Substitutions in a nanobody against a bacterial histidine phosphatase family protein

Target, a histidine phosphatase family protein: MADDQPPSAPVVIYLTRHAEKNSGPDPALSERGLLRARNIATMLRRAGIAHIYATPFRRAHQTAEALALRMSLTVESYDPGAQAAFARHLLALGGNALVVGHTDTLPELISLLGGTPGMPFLETDFDRVYQLVVAADGLVTTTLLASLP

Starting nanobody, numbered sequentially: QVQLVESGGGLVQAGGSLRLSCAASGRTSSIFSMGWFRQAPGKEREFVAAIIWFNGGTYYADSVKGRFTISRDNAKNTVYLQMNSLKPEDTAVYYCAAEVRVGPSPEDVSSYQYWGQGTQVTVSS

A model of the two together, with the target as the first chain:
Amino acid sequence: MADDQPPSAPVVIYLTRHAEKNSGPDPALSERGLLRARNIATMLRRAGIAHIYATPFRRAHQTAEALALRMSLTVESYDPGAQAAFARHLLALGGNALVVGHTDTLPELISLLGGTPGMPFLETDFDRVYQLVVAADGLVTTTLLASLP
Amino acid sequence: QVQLVESGGGLVQAGGSLRLSCAASGRTSSIFSMGWFRQAPGKEREFVAAIIWFNGGTYYADSVKGRFTISRDNAKNTVYLQMNSLKPEDTAVYYCAAEVRVGPSPEDVSSYQYWGQGTQVTVSS
Repeated sequence: MADDQPPSAPVVIYLTRHAEKNSGPDPALSERGLLRARNIATMLRRAGIAHIYATPFRRAHQTAEALALRMSLTVESYDPGAQAAFARHLLALGGNALVVGHTDTLPELISLLGGTPGMPFLETDFDRVYQLVVAADGLVTTTLLASLP
Repeated sequence: QVQLVESGGGLVQAGGSLRLSCAASGRTSSIFSMGWFRQAPGKEREFVAAIIWFNGGTYYADSVKGRFTISRDNAKNTVYLQMNSLKPEDTAVYYCAAEVRVGPSPEDVSSYQYWGQGTQVTVSS
């Protein structure tokens, strides 16, 4: 017998580095970073985002804040030191997500989700938005998008 | 909505110790950080200490470093300020604050959206 259940809709996970920041320990976003965060909110406003995650840093949370406010969602912290568990959580969760991380943690997380991280980040790469489309059968399609400055 | 209730203030001799508590209730899952501020009569409210809720990272004003310790009890949604080697200059009303929408820095009053009613600390000579 073929399975007679209809195919499940894919889950889409968007991943981006925190936007431009000020200097110092745990810095907030710069004025440019706040503009990029607003543009990310515009970009993803119709993407059906149901969950928003960021590492526990000001710059990461602020990158997701404009979308979170628009969607009446909370930005939830995740531990960048425990990414295998976080990836399993994301894949089991259901619903589309935005994840904000860092140049040194995102490539591993993308790979753990089954995606393709591509070229290493340069320190000036603030506009990469990875779209991972996770099909019910586990196939993952990676598309690299760009956020506006 | 987050509600904050401070306790533990009082009168203490210079060199003594007090521990302040701040119990958080309501939508506590939305808290990014908690802070303590103080205000002496005729002065501006000033930063004392802050703690990042998720990972426990701490920040202190230079005037209290080495004497005050901020900590969190995960099970009780409570933040503590252990104040040792108290000086008369530490006399103030101490306020607990919660940061839900992330602001420019832990030291900035504008980073915090929810405030307790305050608890008086008086350090006598």

All structures and binding outcomes here were computed, and none was measured in an experiment.

1. The first candidate carried Pro106Arg in CDR3, where the proline lay against target Arg58. Swapping in arginine left predicted binding about the same, and the starting design was retained. The new side chain brought a like charge near Arg58, apparently at little net cost.

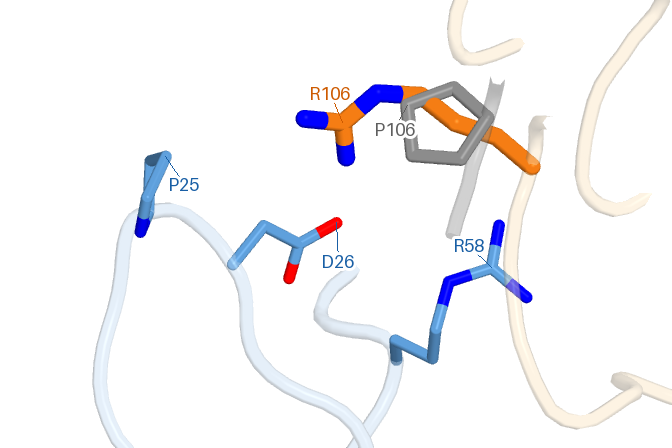
Pro106Arg near target Pro25, Asp26 and Arg58, with the old side chain gray, the new one orange and target residues blue. Throughout, dashed lines are the polar contacts of just the one model drawn; the text goes by what most predictions agree on, which may be fewer bonds.

2. Ser30Asn + Ser33Gln + Pro104Leu changed two CDR1 serines, which grazed target Thr74 and Arg58 respectively, and a CDR3 proline that brushed Ala28 and Arg58. Predicted binding was sharply down, and the candidate was dropped. Asn30 hydrogen-bonded to Thr74 while the other contacts stayed marginal, so the contacts did not explain the loss.

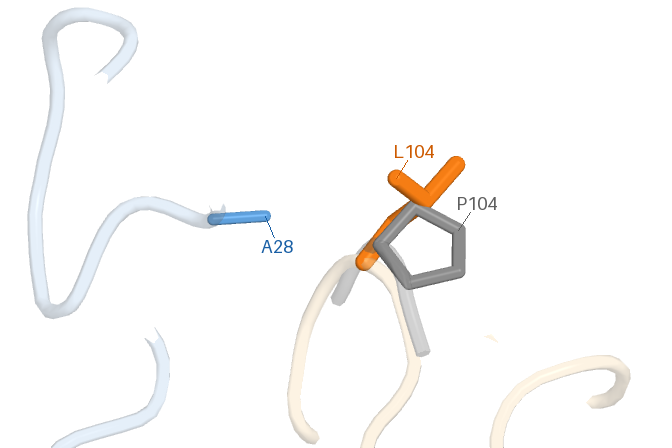
Pro104Leu beside target Ala28.

3. Asn55Ser shortened a CDR2 residue that rested on target Pro56. It destabilized the modelled complex and was not kept. Ser55 hardly reached Pro56, and a new hydrogen bond from binder Tyr59 to target Asp26 apparently did not make up for the lost packing.

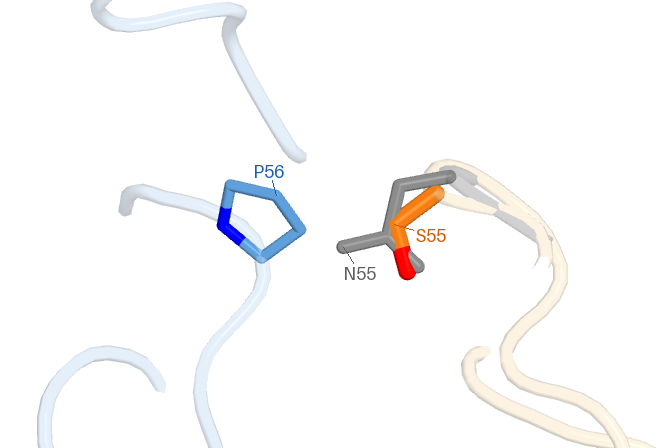
Asn55Ser beside target Pro56.

4. Ser33Tyr + Phe54Ala + Pro104Tyr altered two residues at the fringe of target Arg58, and a CDR2 ring that covered target Pro56, Ser77, Tyr78 and Asp79. The candidate showed a large loss in predicted affinity and was discarded. It could not be placed reliably on the target. Removing the ring was a plausible cause, though either tyrosine might have crowded the interface.

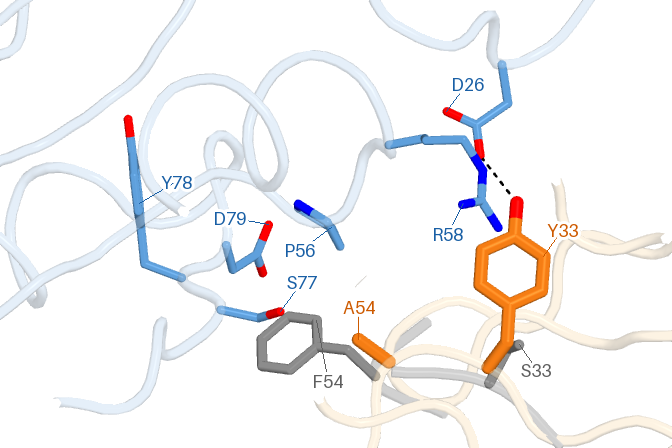
Phe54Ala and Ser33Tyr with target Asp26, Pro56, Arg58 and Ser77 to Asp79.

5. Tyr59His + Val102Gln + Pro106Ile replaced a tyrosine grazing target Asp26, the proline on Arg58, and a CDR3 valine that packed against Arg58, His61 and Gln62, its backbone hydrogen-bonded to Gln62. The binder ended up far weaker in prediction and was set aside. Its position was uncertain; a longer, polar glutamine may have fitted the valine's site poorly.

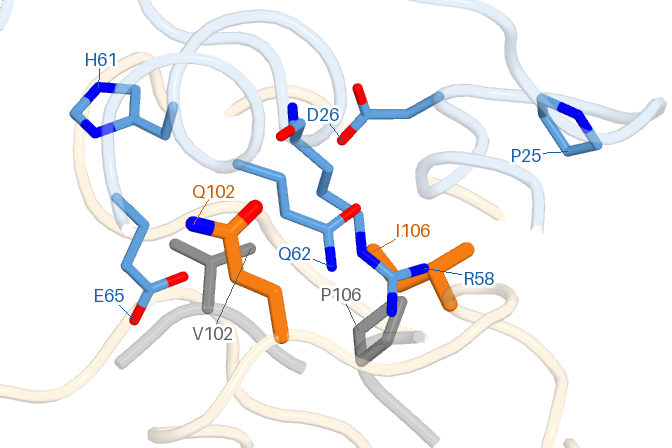
Val102Gln and Pro106Ile near target Asp26, Arg58, His61, Gln62 and Glu65.

6. Asn55Ser + Pro106Tyr + Glu107Ser changed the residues lying on target Pro56 and Arg58, plus a CDR3 glutamate without lasting target contact. Predicted binding was up, and this became the best design so far. Ser55 now packed against Pro56, Tyr106 lightly touched Pro25 and Arg58, and Ser107 stayed clear. Since Asn55Ser alone had been unfavorable, the gain probably involved the CDR3 substitutions, whose effects could not be separated.

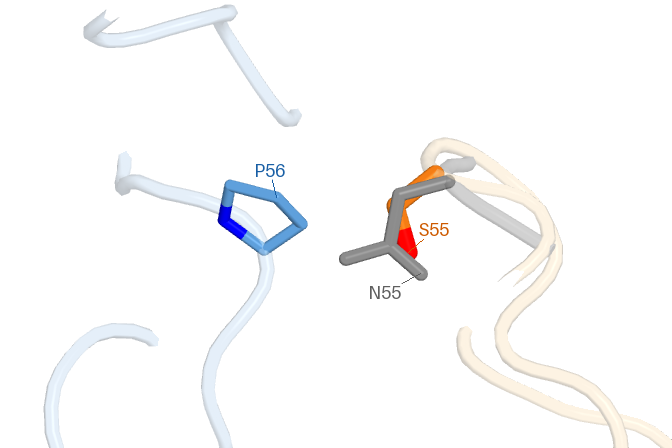
Asn55Ser against target Pro56.

7. Phe32Met replaced a CDR1 ring nestled among target Pro56, Phe57, Arg58 and His61. It greatly destabilized the modelled complex and was rejected. No dependable binding arrangement emerged. Methionine preserved hydrophobicity, suggesting that this site needed the flat, rigid aromatic surface as well.

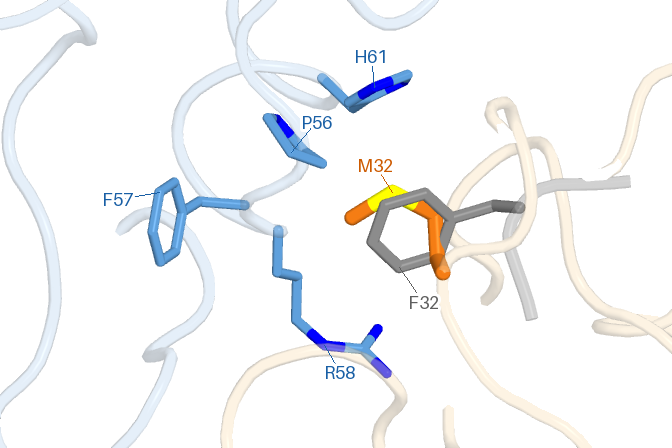
Phe32Met among target Pro56, Phe57, Arg58 and His61.

8. Phe32Asn + Arg101Tyr + Val102Gln changed that ring, a CDR3 arginine skimming target Glu65 and Leu69, and the valine, whose backbone now bonded to both Gln62 and Glu65. Predicted affinity fell far below the best design so far, which stood. The candidate found no convincing placement, perhaps because two well-packed hydrophobic residues had become polar.

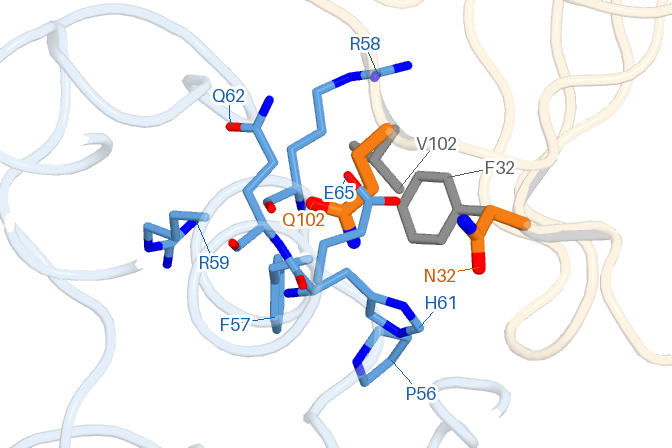
Val102Gln and Phe32Asn, overlaid on the earlier pose, near target Phe57, Arg58, His61 and Gln62.

9. Tyr59His + Glu99Ser + Ser105Arg replaced the tyrosine near target Asp26, a CDR3 glutamate salt-bridged to Arg58, and a serine just touching Arg58. The resulting binder was predicted to be much weaker and was not pursued. Its docking was unresolved. Removing the charge partner of Arg58 while adding a positive charge nearby was a likely cause.

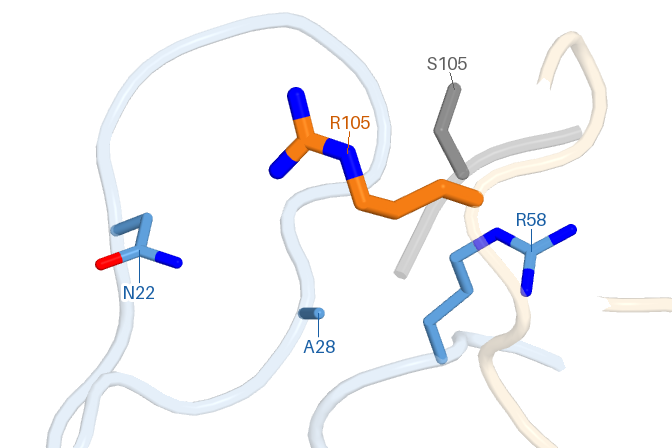
Ser105Arg, overlaid on the earlier pose, near target Asn22, Ala28 and Arg58.

10. Val102Glu + Gly103Trp + Pro104Val rewrote the CDR3 stretch comprising the packed valine, a glycine whose backbone hydrogen-bonded to target Arg58, and the lightly contacting proline. Computed binding was steeply down, and the candidate was abandoned. No trustworthy complex was obtained. Added charge and bulk may have kept the loop's backbone from approaching the target helix.

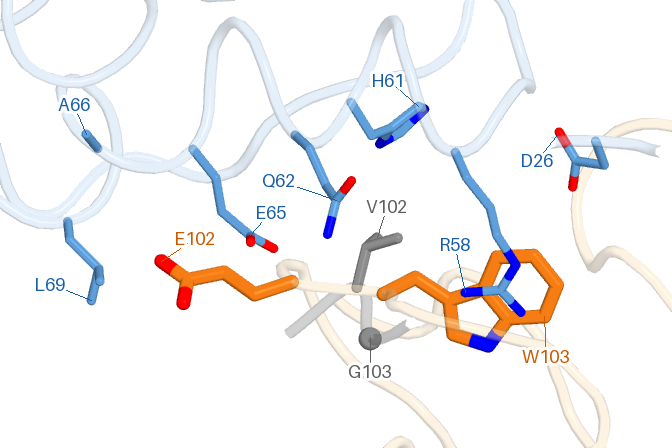
Val102Glu and Gly103Trp, overlaid on the earlier pose, near target Arg58, His61, Gln62 and Glu65.

11. Arg101Ile replaced the arginine at the edge of target Glu65 and Leu69. It left the modelled complex about as stable and was not adopted. Ile101 only brushed Glu65, suggesting that the positive charge had contributed little and that isoleucine added little packing.

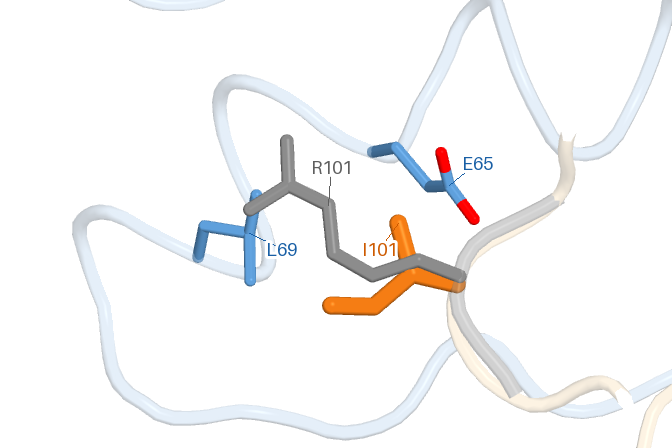
Arg101Ile beside target Glu65 and Leu69.

12. Ile52Phe enlarged a CDR2 residue in slight contact with target Asp26 and Pro56. The candidate showed a severe loss in predicted affinity and was discarded. Its orientation on the target was uncertain, possibly because the space was too tight for a ring.

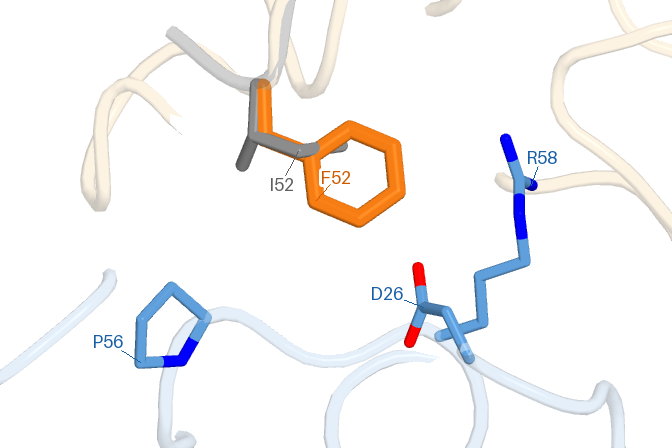
Ile52Phe, overlaid on the earlier pose, near target Asp26, Pro56 and Arg58.

13. Phe32Glu + Arg101Lys + Pro104Met changed the ring packed against target Pro56 through Arg58 and His61, together with two peripheral CDR3 residues. The binder came out far weaker in prediction and was dropped. It had no reliable placement. Given the methionine result at position 32, losing the ring could have sufficed.

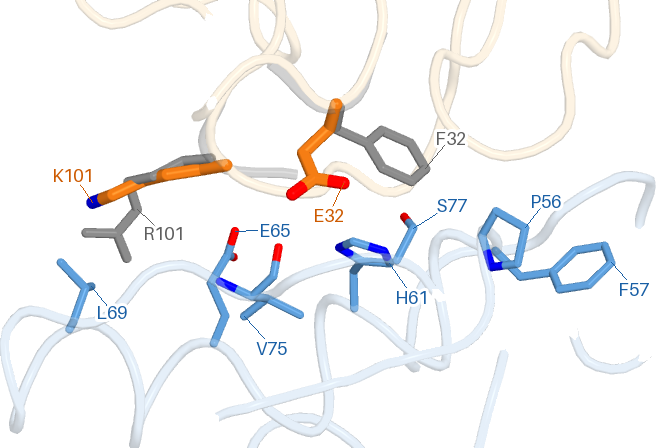
Phe32Glu and Arg101Lys, overlaid on the earlier pose, near target Pro56, Phe57, His61, Glu65 and Leu69.

14. Ser30Tyr enlarged the CDR1 serine that grazed target Thr74. Predicted binding was down, so the serine stayed. Tyr30 packed against Thr74, and binder Arg101 gained a salt bridge to target Glu65; these added contacts left the decline unexplained.

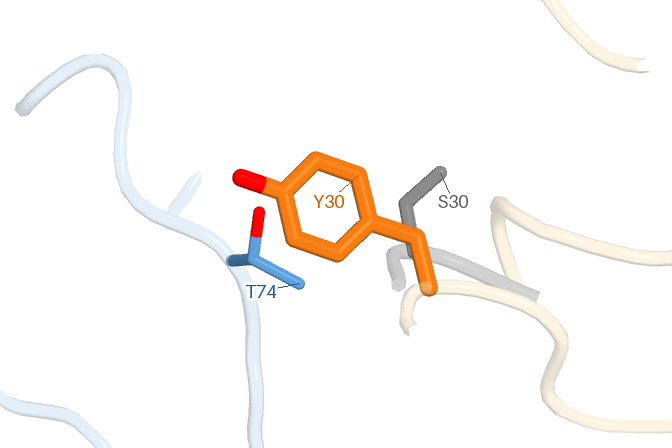
Ser30Tyr beside target Thr74.

15. Glu99Ile + Arg101Gly + Gly103Asp replaced both the glutamate and the glycine bonded to target Arg58, and the arginine near Glu65 and Leu69. The combination strongly destabilized the modelled complex and was rejected. No credible binding mode remained, plausibly because the salt bridge was gone and the loop's shape had changed.

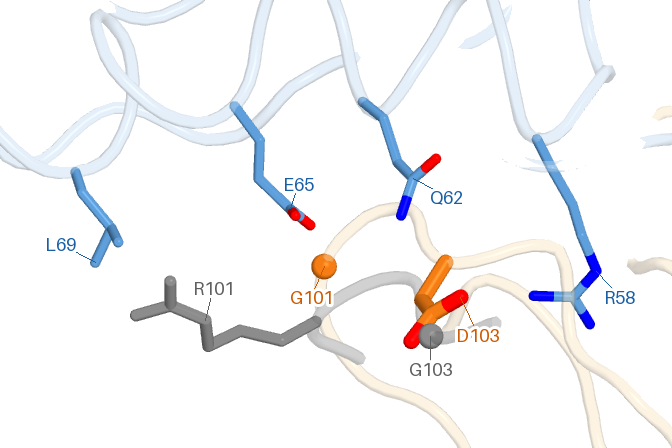
Gly103Asp and Arg101Gly, overlaid on the earlier pose, near target Arg58, Gln62, Glu65 and Leu69.

16. Arg101Leu again replaced the arginine that skimmed target Glu65 and Leu69. The candidate showed a gain in predicted affinity and became the best design so far. Leu101 packed against both residues. Branching farther from the backbone than isoleucine, leucine probably reached Leu69 and the aliphatic part of Glu65 more easily.

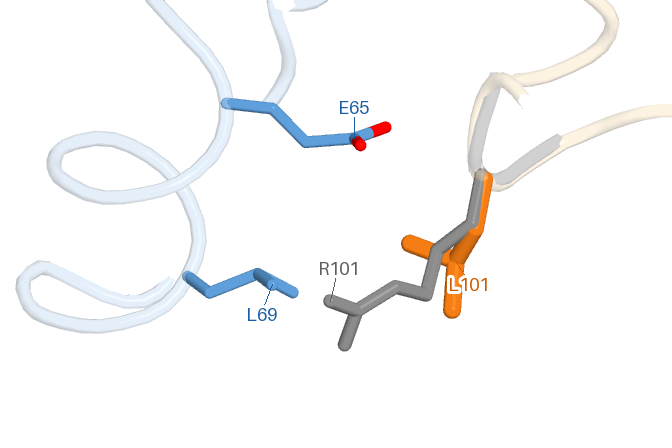
Arg101Leu beside target Glu65 and Leu69.

17. Ile52Asn changed the isoleucine that lightly touched target Asp26 and Pro56. The binder ended up stronger in prediction, and the substitution was carried forward. Asn52 hydrogen-bonded to the backbone of Pro56, while binder Tyr106 now packed against Asp26 and hydrogen-bonded to it. A compact polar group apparently suited this space better than either hydrophobic side chain.

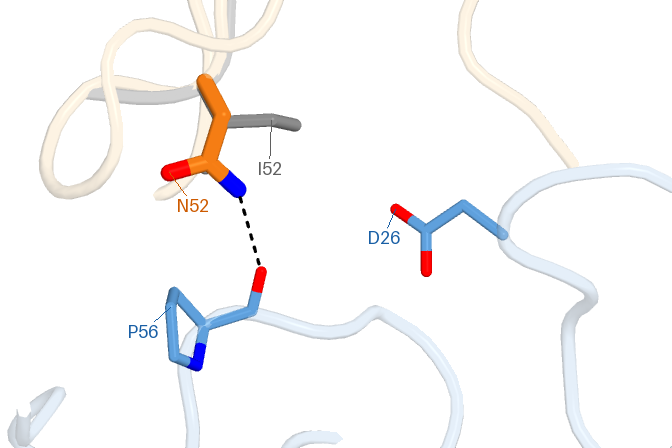
Ile52Asn near target Asp26 and Pro56.

18. Leu101Phe replaced the leucine lying on target Glu65 and Leu69. Predicted binding was essentially flat, and leucine was retained. Phe101 covered the same residues, suggesting that extra bulk offered nothing once this patch was reached.

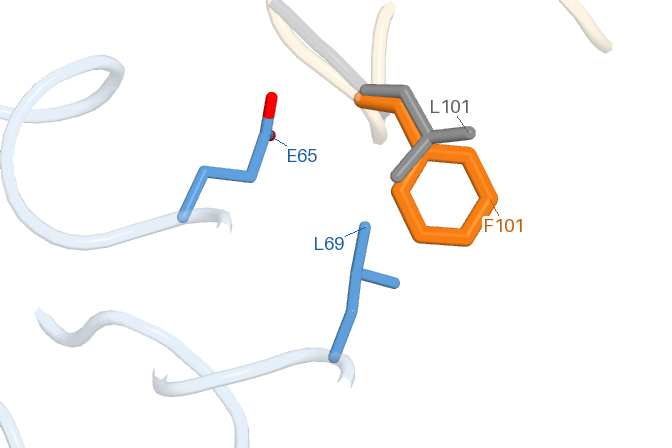
Leu101Phe beside target Glu65 and Leu69.

The best design overall was candidate 17, carrying Ile52Asn + Asn55Ser + Arg101Leu + Pro106Tyr + Glu107Ser. Its interface was modelled with confidence, and its predicted binding was far better than that of the starting nanobody.

Final sequence: QVQLVESGGGLVQAGGSLRLSCAASGRTSSIFSMGWFRQAPGKEREFVAAINWFSGGTYYADSVKGRFTISRDNAKNTVYLQMNSLKPEDTAVYYCAAEVLVGPSYSDVSSYQYWGQGTQVTVSS

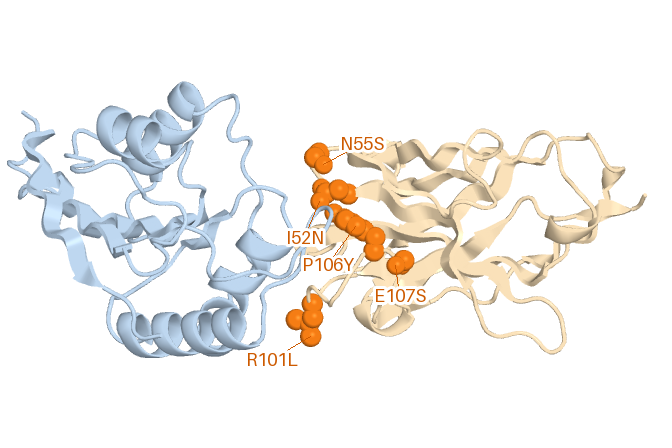
The final complex, with the target pale blue, the binder pale orange and side chains differing from the start as orange spheres.

The predictions favored a binder built around target Arg58 and its helix. Binder Phe32 supplied an aromatic face to target Phe57, Arg58 and His61, and Glu99 supplied the countercharge to Arg58. Compact Val102 and Gly103 laid the CDR3 backbone close enough to hydrogen-bond with target Arg58, Gln62 and Glu65, while Phe54 covered the loop residues Pro56 and Ser77 to Asp79. Of these binder positions, only 32 was tested alone; the case for the others rested on contacts and combined substitutions.

Around that core, the predictions favored a small hydrogen-bonding side chain at binder position 52 for the target's Pro56 backbone, and leucine or phenylalanine at 101 to reach target Leu69. Tyr106 engaged target Asp26, but it and the serines at 55 and 107 were supported only as a set. The changes to avoid were losing the ring at 32, adding one at 52 or 30, and probably disturbing the Arg58 salt bridge or adding bulk or polarity at 102 and 103. Extra contacts at the rim, as with target Thr74, did not by themselves improve predicted binding.